The target is an archaeal acylphosphatase.

Target sequence: MKRVHIFISGIVQGVFFRSNIKEKANKLNLKGFVKNLPNGKVEAIFEGKEENINEILKFCKKGPSGANIKDVEIKEGKVNNEFNSFEVRY

Starting binder sequence: QLKIIFKEAFKFSKEDYKFIKKVLKEDFAKKYKKIAKIQLKQLDKYEDDEVDVEDVILFLIRIGKAEITEDNIVYLYYKGRIYIMKLKKIQ

Folding the sequences together gives this model.
């Protein structure tokens, strides 16, 4: 089990990034959240199996159609079982 | 650079959602034609109560089809007219 905290910059809001991340996280049995930040970035936390986290990070670096990914900052951490589901936060 | 961030979850009424899809089917200038088509395909994946309202509004603002007030009143621009939409909170 692994935990990552990421920040995605670029043209990443208004492109269904949060919806696509939630859909993929659910299919990959990942817990956490995804959130639009006031500074224009997308923030996410993923907890789950390392192989599934690697897969969703690959998607985050590519983005959905219409997105333009400038950078993905990744901070690894220890699993603390903070989440029961994967949610879009506000 | 204006960034619009909702503090809470919202949903569209069925009527507003249908109208937004109609707005995205307009003949857009070359600059926006492709991305409007992509956005419309994303909307087709989600029902009115599932769709990410903030991302839809942010997109519409980016392509010049909407404005939003501090009170979450959305002005949609369609064929030279203004449609007024008030966002509904999710309970």
């Amino acid at each position: 089990m692994k935990r990552v905290h990421i920040f995605i910059s670029g043209i990443v809001q208004g492109v269904f990034f949060r919806s696509n991340i939630k859909e993929k996280a659910n299919k990959l049995n990942l817990k956490g959240f995804v959130k639009n930040l006031p500074n224009g970035k997308v923030e996410a936390i993923f907890e789950g199996k390392e192989e599934n986290i690697n897969e969703i990070l690959k998607f985050c670096k590519k983005g959905p159609s219409g997105a333009n990914i400038k950078d993905v900052e990744i901070k690894e951490g220890k699993v603390n079982n903070e989440f029961n589901s994967f949610e879009v936060r506000y | 650079q204006l960034k619009i961030i909702f503090k809470e979850a919202f949903k569209f009424s069925k009527e507003d959602y249908k109208f937004i899809k109609k707005v995205l089917k307009e003949d857009f200038a070359k600059k926006y034609k492709k991305i409007a088509k992509i956005q419309l395909k994303q909307l087709d994946k989600y029902e009115d109560d599932e769709v990410d309202v903030e991302d839809v509004i942010l997109f519409l603002i980016r392509i010049g089809k909407a404005e939003i007030t501090e009170d979450n009143i959305v002005y949609l621009y369609y064929k030279g007219r203004i449609y007024i939409m008030k966002l509904k909170k999710i309970q």

Every structure described here, and every gain, loss or lack of change in binding, is a computational estimate rather than a measurement.

The first mutant of the binder is E54->S/D55->N/F59->I, all in helix 3. E54 forms a salt bridge with target R18 and a hydrogen bond to target N36. D55 hydrogen-bonds to the target's N36 and to the backbone of its G14 and F16, while F59 only grazes target G14. Predicted binding is greatly reduced, and no reliable pose emerges. Removing two neighboring negative charges is a plausible cause, though the three mutations cannot be separated.

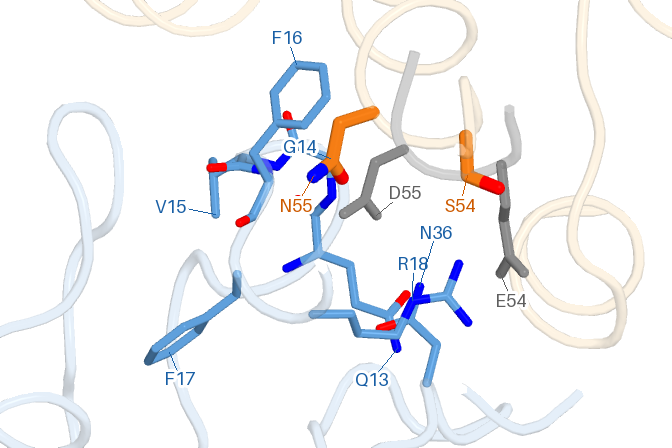
D55->N and E54->S laid onto the earlier pose near target G14, F16, R18 and N36, with old side chains gray, new ones orange and target residues blue. Here and below, any dashes link polar atoms that lie close in one sampled model; the text follows the consensus of the predictions, so the two can differ.

E54->R alone reverses the charge that pairs with target R18. This mutant is predicted to bind far worse than the incumbent, the best design so far, which is still the starting sequence. The calculation cannot place it with confidence, probably because an attraction to R18 has become a repulsion between arginines.

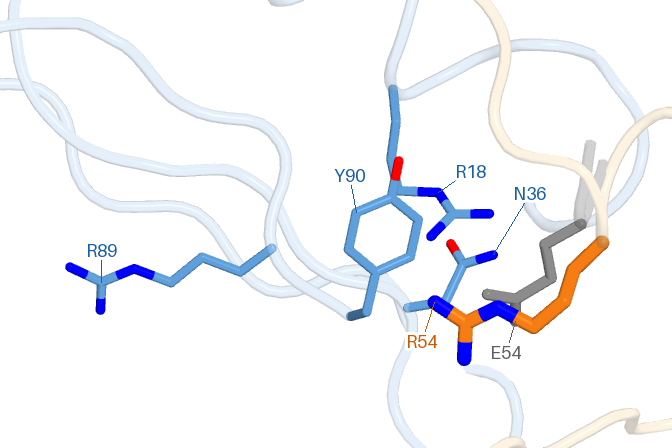
E54->R beside target R18, N36 and Y90.

D55->Y puts an aromatic ring in place of the aspartate that meets the target backbone at G14 and F16. It is predicted to destabilize the complex severely, leaving no dependable pose. A small carboxylate is well suited to accepting hydrogen bonds from a loop's backbone NH groups, and a bulky, neutral tyrosine is unlikely to do the same.

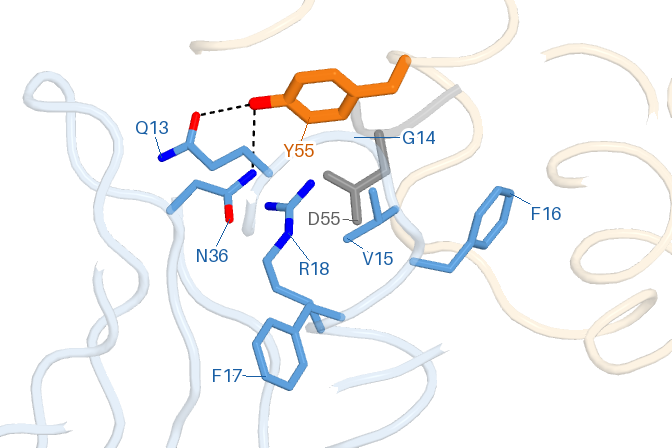
D55->Y with target Q13 through R18 and N36.

K3->L/I5->V/D55->S changes the same aspartate along with two residues near the binder's N-terminus. K3 brushes target P38, and I5 rests against target N36, L37 and P38. The calculation strongly disfavors the combination and settles on no clear binding mode. Serine is small and polar but lacks aspartate's charge and reach, which may be enough to explain the result, although the other mutations could contribute.

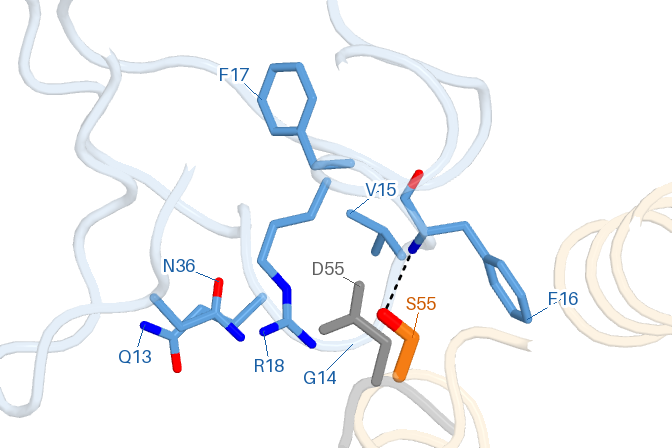
D55->S near target G14, F16 and N36.

R62->V shortens a helix 3 residue that makes only glancing contact with target I11, Q13, G14 and V15. Predicted binding is reduced. Valine has no lasting contact with the target, so the arginine's light touch may be useful. A beta-branched side chain is also less comfortable in a helix.

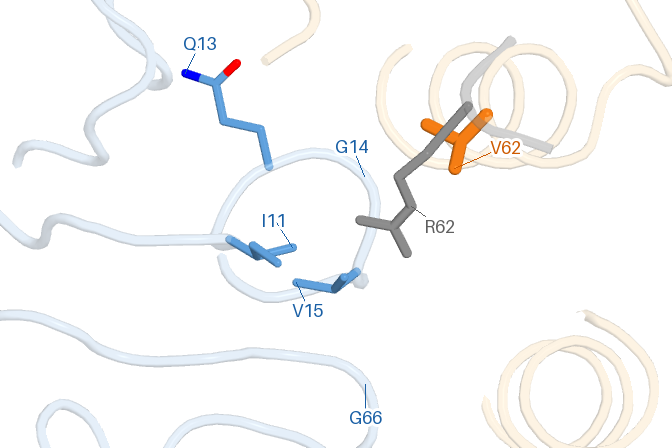
R62->V near target I11, Q13, G14 and V15.

In helix 2, K45->M replaces a lysine that forms a salt bridge with target E23. The change is computed to be highly unfavorable, and the binder's position becomes uncertain. Methionine has a similar length but no charge, which suggests that the charge helps to position this version of the binder.

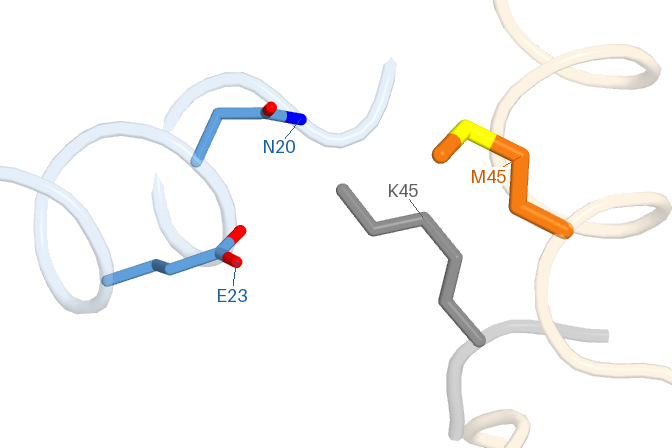
K45->M laid onto the earlier pose beside target N20 and E23.

R62->M puts a long, neutral side chain in place of the arginine that skims target I11 and Q13 through V15. It is predicted to bind worse, and methionine makes no persistent contact. Since methionine suits helices and keeps much of the length, valine's shape is unlikely to be the whole explanation for the earlier result. The charged guanidinium tip may be what counts.

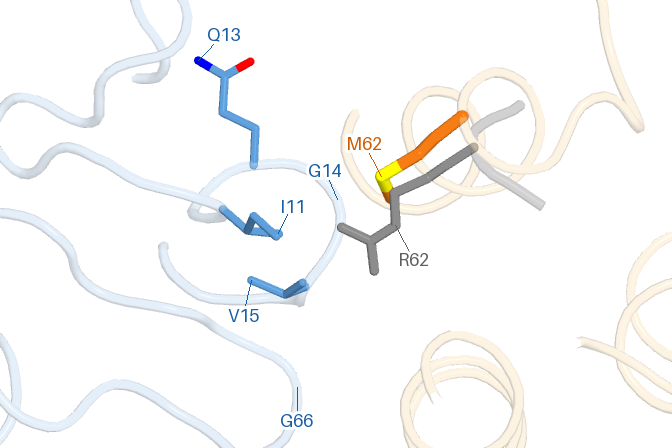
R62->M near target I11, Q13, G14 and V15.

Q39->F alters a helix 2 glutamine that lies against target F16. The mutation is predicted to stabilize the complex, and this mutant becomes the incumbent. F39 keeps the contact with F16, and an aromatic ring probably covers that hydrophobic side chain better than a polar amide does. Elsewhere, binder E54 settles against target R18 and N36. Binder I5 loses its packing with target N36 and L37, and binder D55 loses its hydrogen bond to N36.

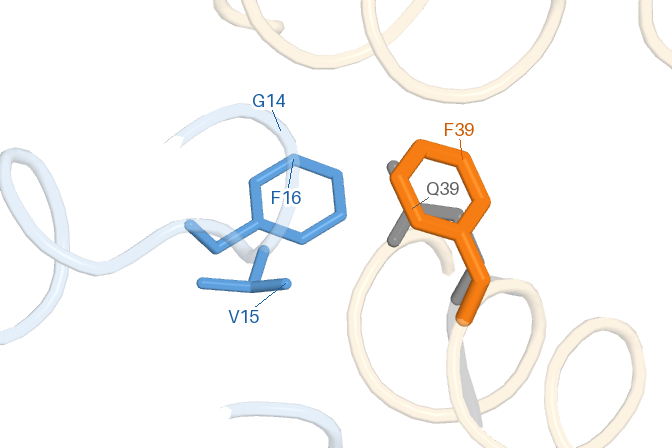
Q39->F with target G14, V15 and F16.

On this new background comes E8->Y/F39->A/E54->S. Binder E8 lightly touches target Y90, F39 lies against target F16, and E54 engages target R18 and N36. Predicted binding is reduced, and the pose shifts. Y8 still only brushes Y90, A39 still meets F16, and S54 hardly reaches R18. Binder F6 picks up target Q13, N36 and L37, but binder I5, I38 and L43 come away from target P38, S65 and F16, respectively. Losing the ring and the salt bridge together probably outweighs the new packing.

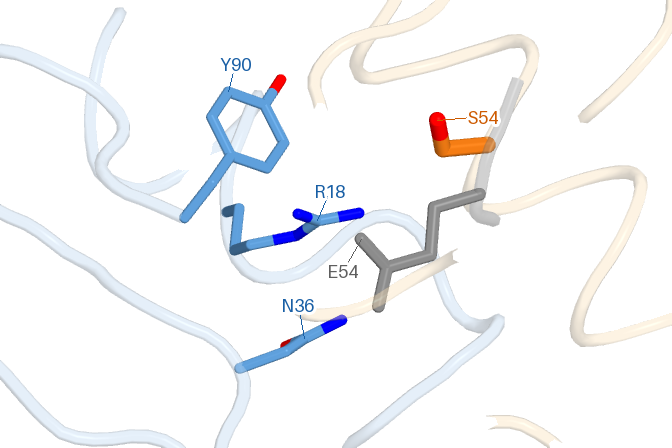
E54->S near target R18, N36 and Y90.

In K3->F/Y17->L/F28->L, binder K3 has only a faint contact with target P38, while binder Y17 and F28 have no regular contact with the target. The calculation favors this mutant, which becomes the incumbent and carries F39 forward. F3 now lies against target N39 and G40, where the absence of a glycine side chain may leave room for a flat ring. Binder I5 regains target N36 and L37, and binder D52 gains packing with target F16, while E54 and D55 lose some packing. F3 is the most visible explanation, but the two leucines, though away from the target, could help through the binder's fold.

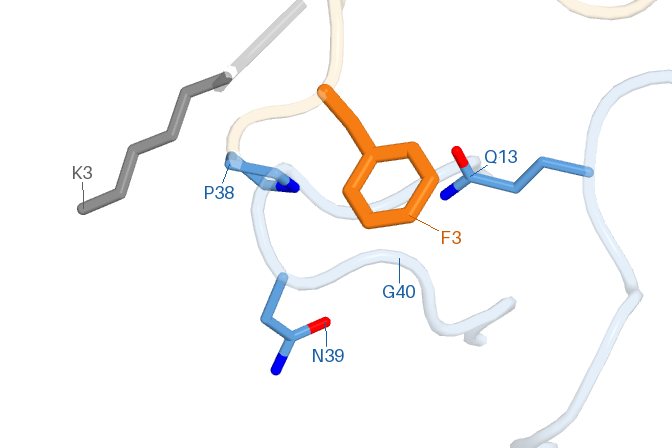
K3->F beside target P38, N39 and G40.

E8->Y/D52->E/D55->G changes three acidic residues. E8 grazes target Y90, D52 touches target F16 and pairs with target R18, and D55 holds the target backbone. The mutant is predicted to bind far worse, with no trustworthy pose. Glutamate preserves the charge at position 52, whereas glycine removes the side chain at 55 and may loosen helix 3. That makes D55->G the likeliest cause, though it is not tested alone.

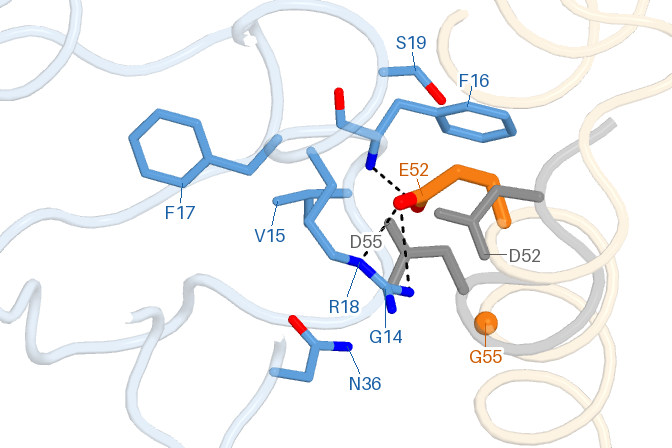
D52->E and D55->G near target G14, F16, R18 and N36.

Next is I5->N/L17->Q/L43->M. Binder I5 covers target N36, L37 and P38, L17 is away from the interface, and L43 leans on target F16. The set is computed to be unfavorable. M43 keeps its contact and Q17 still has none, but N5 loses hold of the target, and binder F3 leaves target N39 and G40. Binder D55 gains packing with F16 and drops its bond to N36. A polar residue at position 5 may release the whole N-terminal segment.

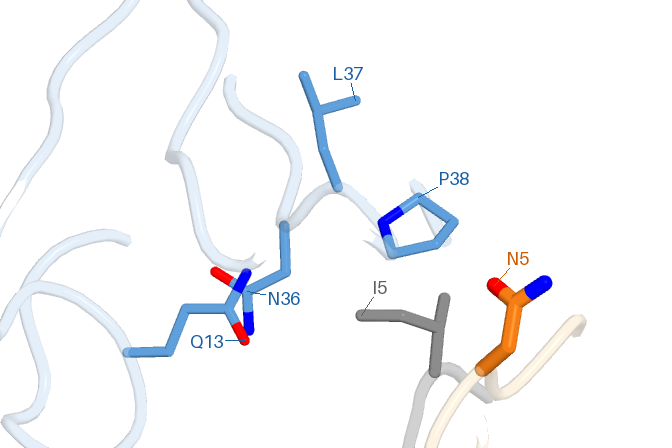
I5->N near target N36, L37 and P38.

R62->N offers a short, polar side chain where arginine skirts the target loop around Q13 and G14. The mutation is predicted to destabilize the complex. N62 keeps no stable contact, and binder D55 loses its hydrogen bond to target N36. Polarity alone apparently cannot replace arginine's combination of reach and charge.

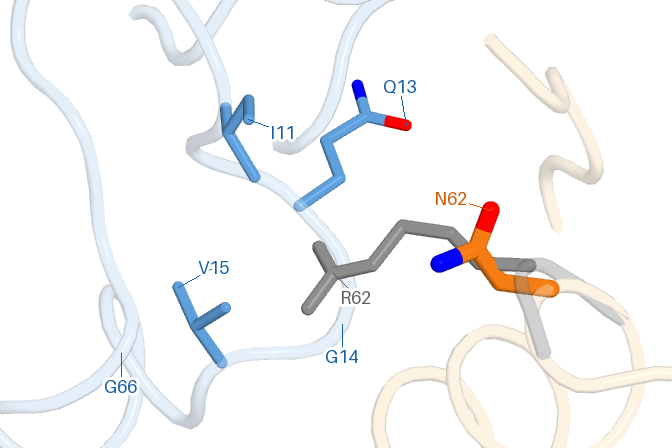
R62->N near target I11, Q13, G14 and V15.

E54->K places a lysine where glutamate links to target R18 and N36. Predicted binding is sharply reduced, and no convincing pose is found. The agreement with E54->R, on a different background, supports the inference that positive charge fits poorly beside R18.

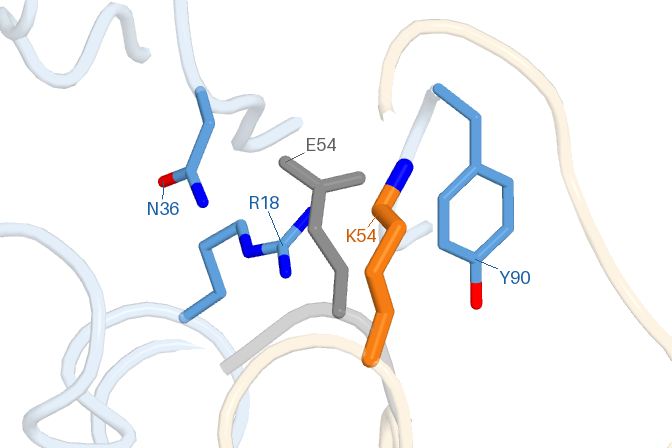
E54->K beside target R18, N36 and Y90.

I35->P/Q42->Y/Y46->L changes helix 2 and the loop after it. Binder I35 makes no consistent target contact, Q42 touches target F16 and hydrogen-bonds to target N20, and Y46 lies across target F16 and S19. The calculation strongly disfavors this mutant. Y42 reaches target F16, P64 and S65 and bonds to the S65 backbone, but the bond to N20 is gone, and L46 keeps only F16. The binder's acidic residues rearrange, and its V56 leaves F16. P35 stays off the target but may distort helix 2, so the tyrosine cannot be judged by itself.

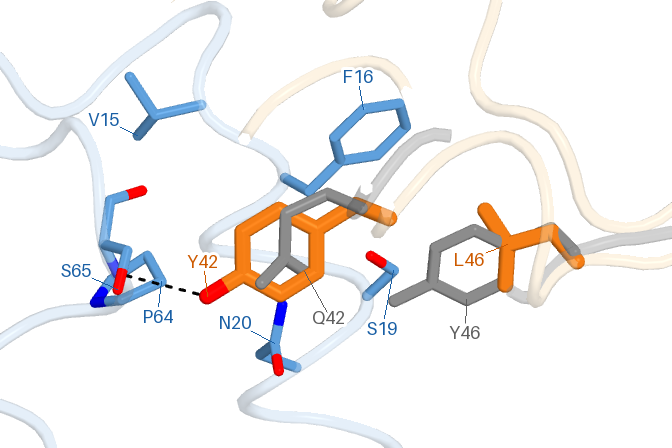
Q42->Y and Y46->L with target F16, S19, N20, P64 and S65.

F3->Y/D55->N/R62->S alters the ring against target N39 and G40, the aspartate on the target backbone, and the arginine near target Q13. The result is computed to be very unfavorable, and the pose is unresolved. Asparagine has nearly the shape of aspartate, so this hints that position 55 needs the charge, although D55->N never appears alone and R62 is lost here too.

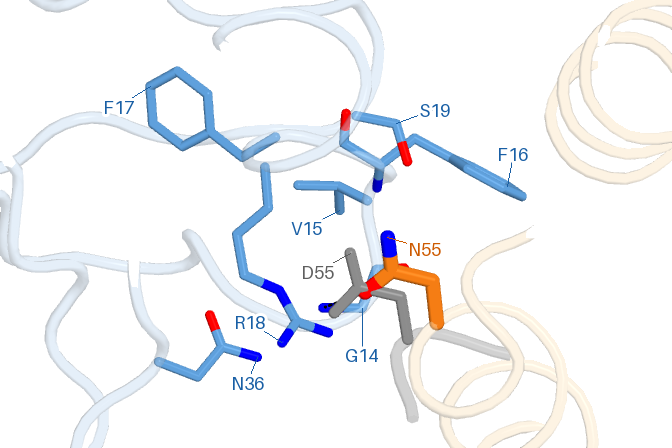
D55->N near target G14, F16, R18 and N36.

In I38->F/D52->T/F59->V, binder I38 rests on target S65, D52 meets target F16 and R18, and F59 just reaches target G14. This mutant is predicted to bind much worse. F38 spreads over target F16, P64 and S65, and V59 sits against G14, but T52 only grazes target Y90. Binder D55 takes up a salt bridge with R18, while binder E54 loses its bond to target N36 and binder L43 leaves F16. The added packing may not make up for the missing aspartate and the disturbance around it.

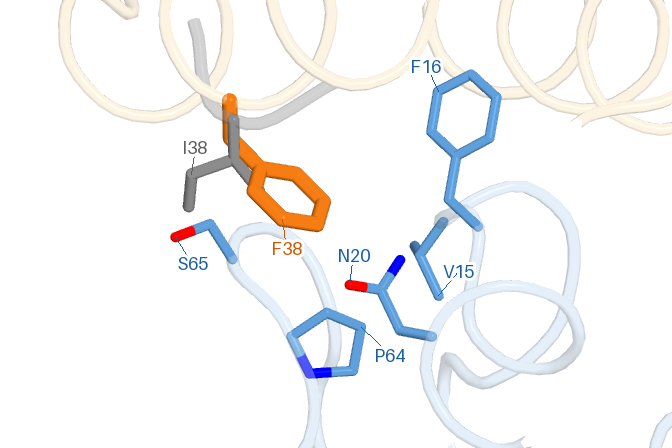
I38->F near target F16, P64 and S65, with the old binder laid onto the new pose.

L58->N changes a helix 3 leucine that, in the incumbent, lightly contacts target Q13, G14 and N36. Predicted binding is reduced. N58 retains only a faint contact with G14. Leucine may shield the nearby hydrogen bonds from water or simply support the helix better than asparagine does.

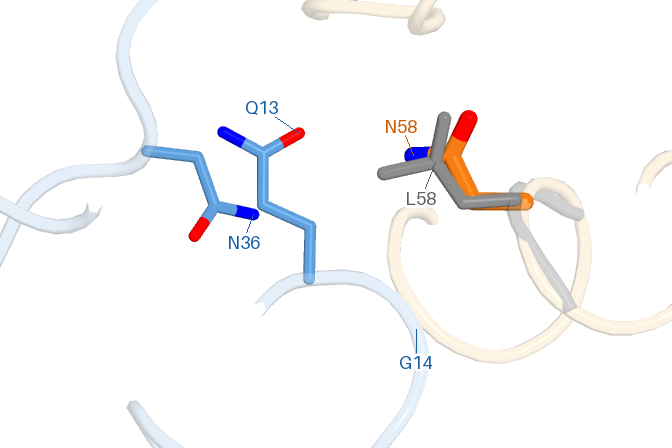
L58->N with target Q13, G14 and N36.

F6->L/I38->M/R62->E changes residues that brush target Y90, rest on target S65 and skim the target loop at Q13, respectively. The calculation disfavors it. L6 and M38 preserve the old contacts, while E62 has no sustained contact. Losing the arginine could account for this, in line with the single mutations at position 62.

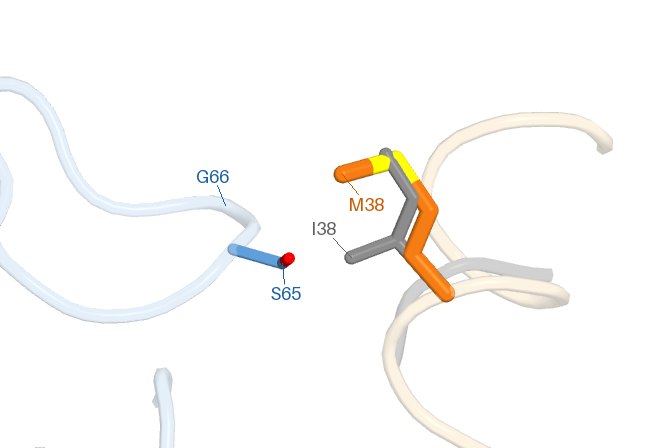
I38->M beside target S65 and G66.

The best design overall is the remaining incumbent, which carries K3->F/Y17->L/F28->L/Q39->F. It is predicted to bind far better than the starting binder, with a confidently modelled interface.

Final binder sequence: QLFIIFKEAFKFSKEDLKFIKKVLKEDLAKKYKKIAKIFLKQLDKYEDDEVDVEDVILFLIRIGKAEITEDNIVYLYYKGRIYIMKLKKIQ

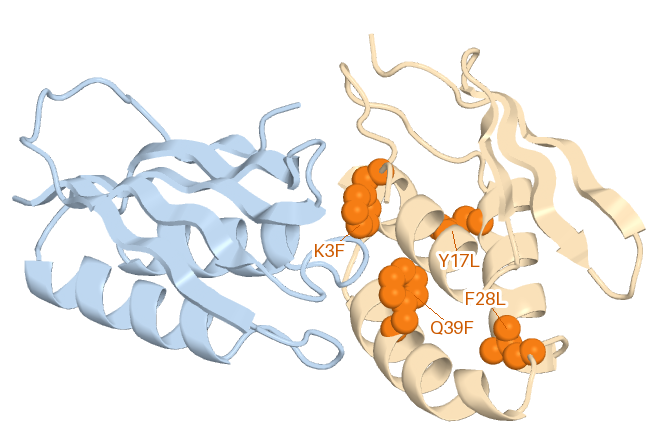
The final complex, with the target pale blue, the binder pale orange and the side chains that differ from the start as orange spheres.

Against this target, the predictions favor an acidic cluster next to a hydrophobic patch. Binder D55 meets the target's N36 and the backbone of its G14 and F16, and every mutant that replaces it is predicted to bind far worse. Binder D52 and E54 pair with target R18, and E54 also bonds to N36. Around target F16, the calculation prefers phenylalanine to glutamine at binder position 39, with Q42, L43, Y46 and V56 completing the patch and Q42 bonding to target N20.

At the edges, the favored design places hydrophobic F3 and I5 along target N36 through G40, A9 against target Y90, and I38 against target S65. Binder L58 and R62 are worth keeping despite their light contacts. So is K45, although its salt bridge to target E23 is not among the final design's main contacts.

The predictions argue against positive charge at binder position 54, against bulk or loss of charge at 55, and, less directly, against a polar residue at 5 or a proline within helix 2. Extra aromatic contact near target P64 and S65 brings no predicted gain when it comes with losses around F16 and R18.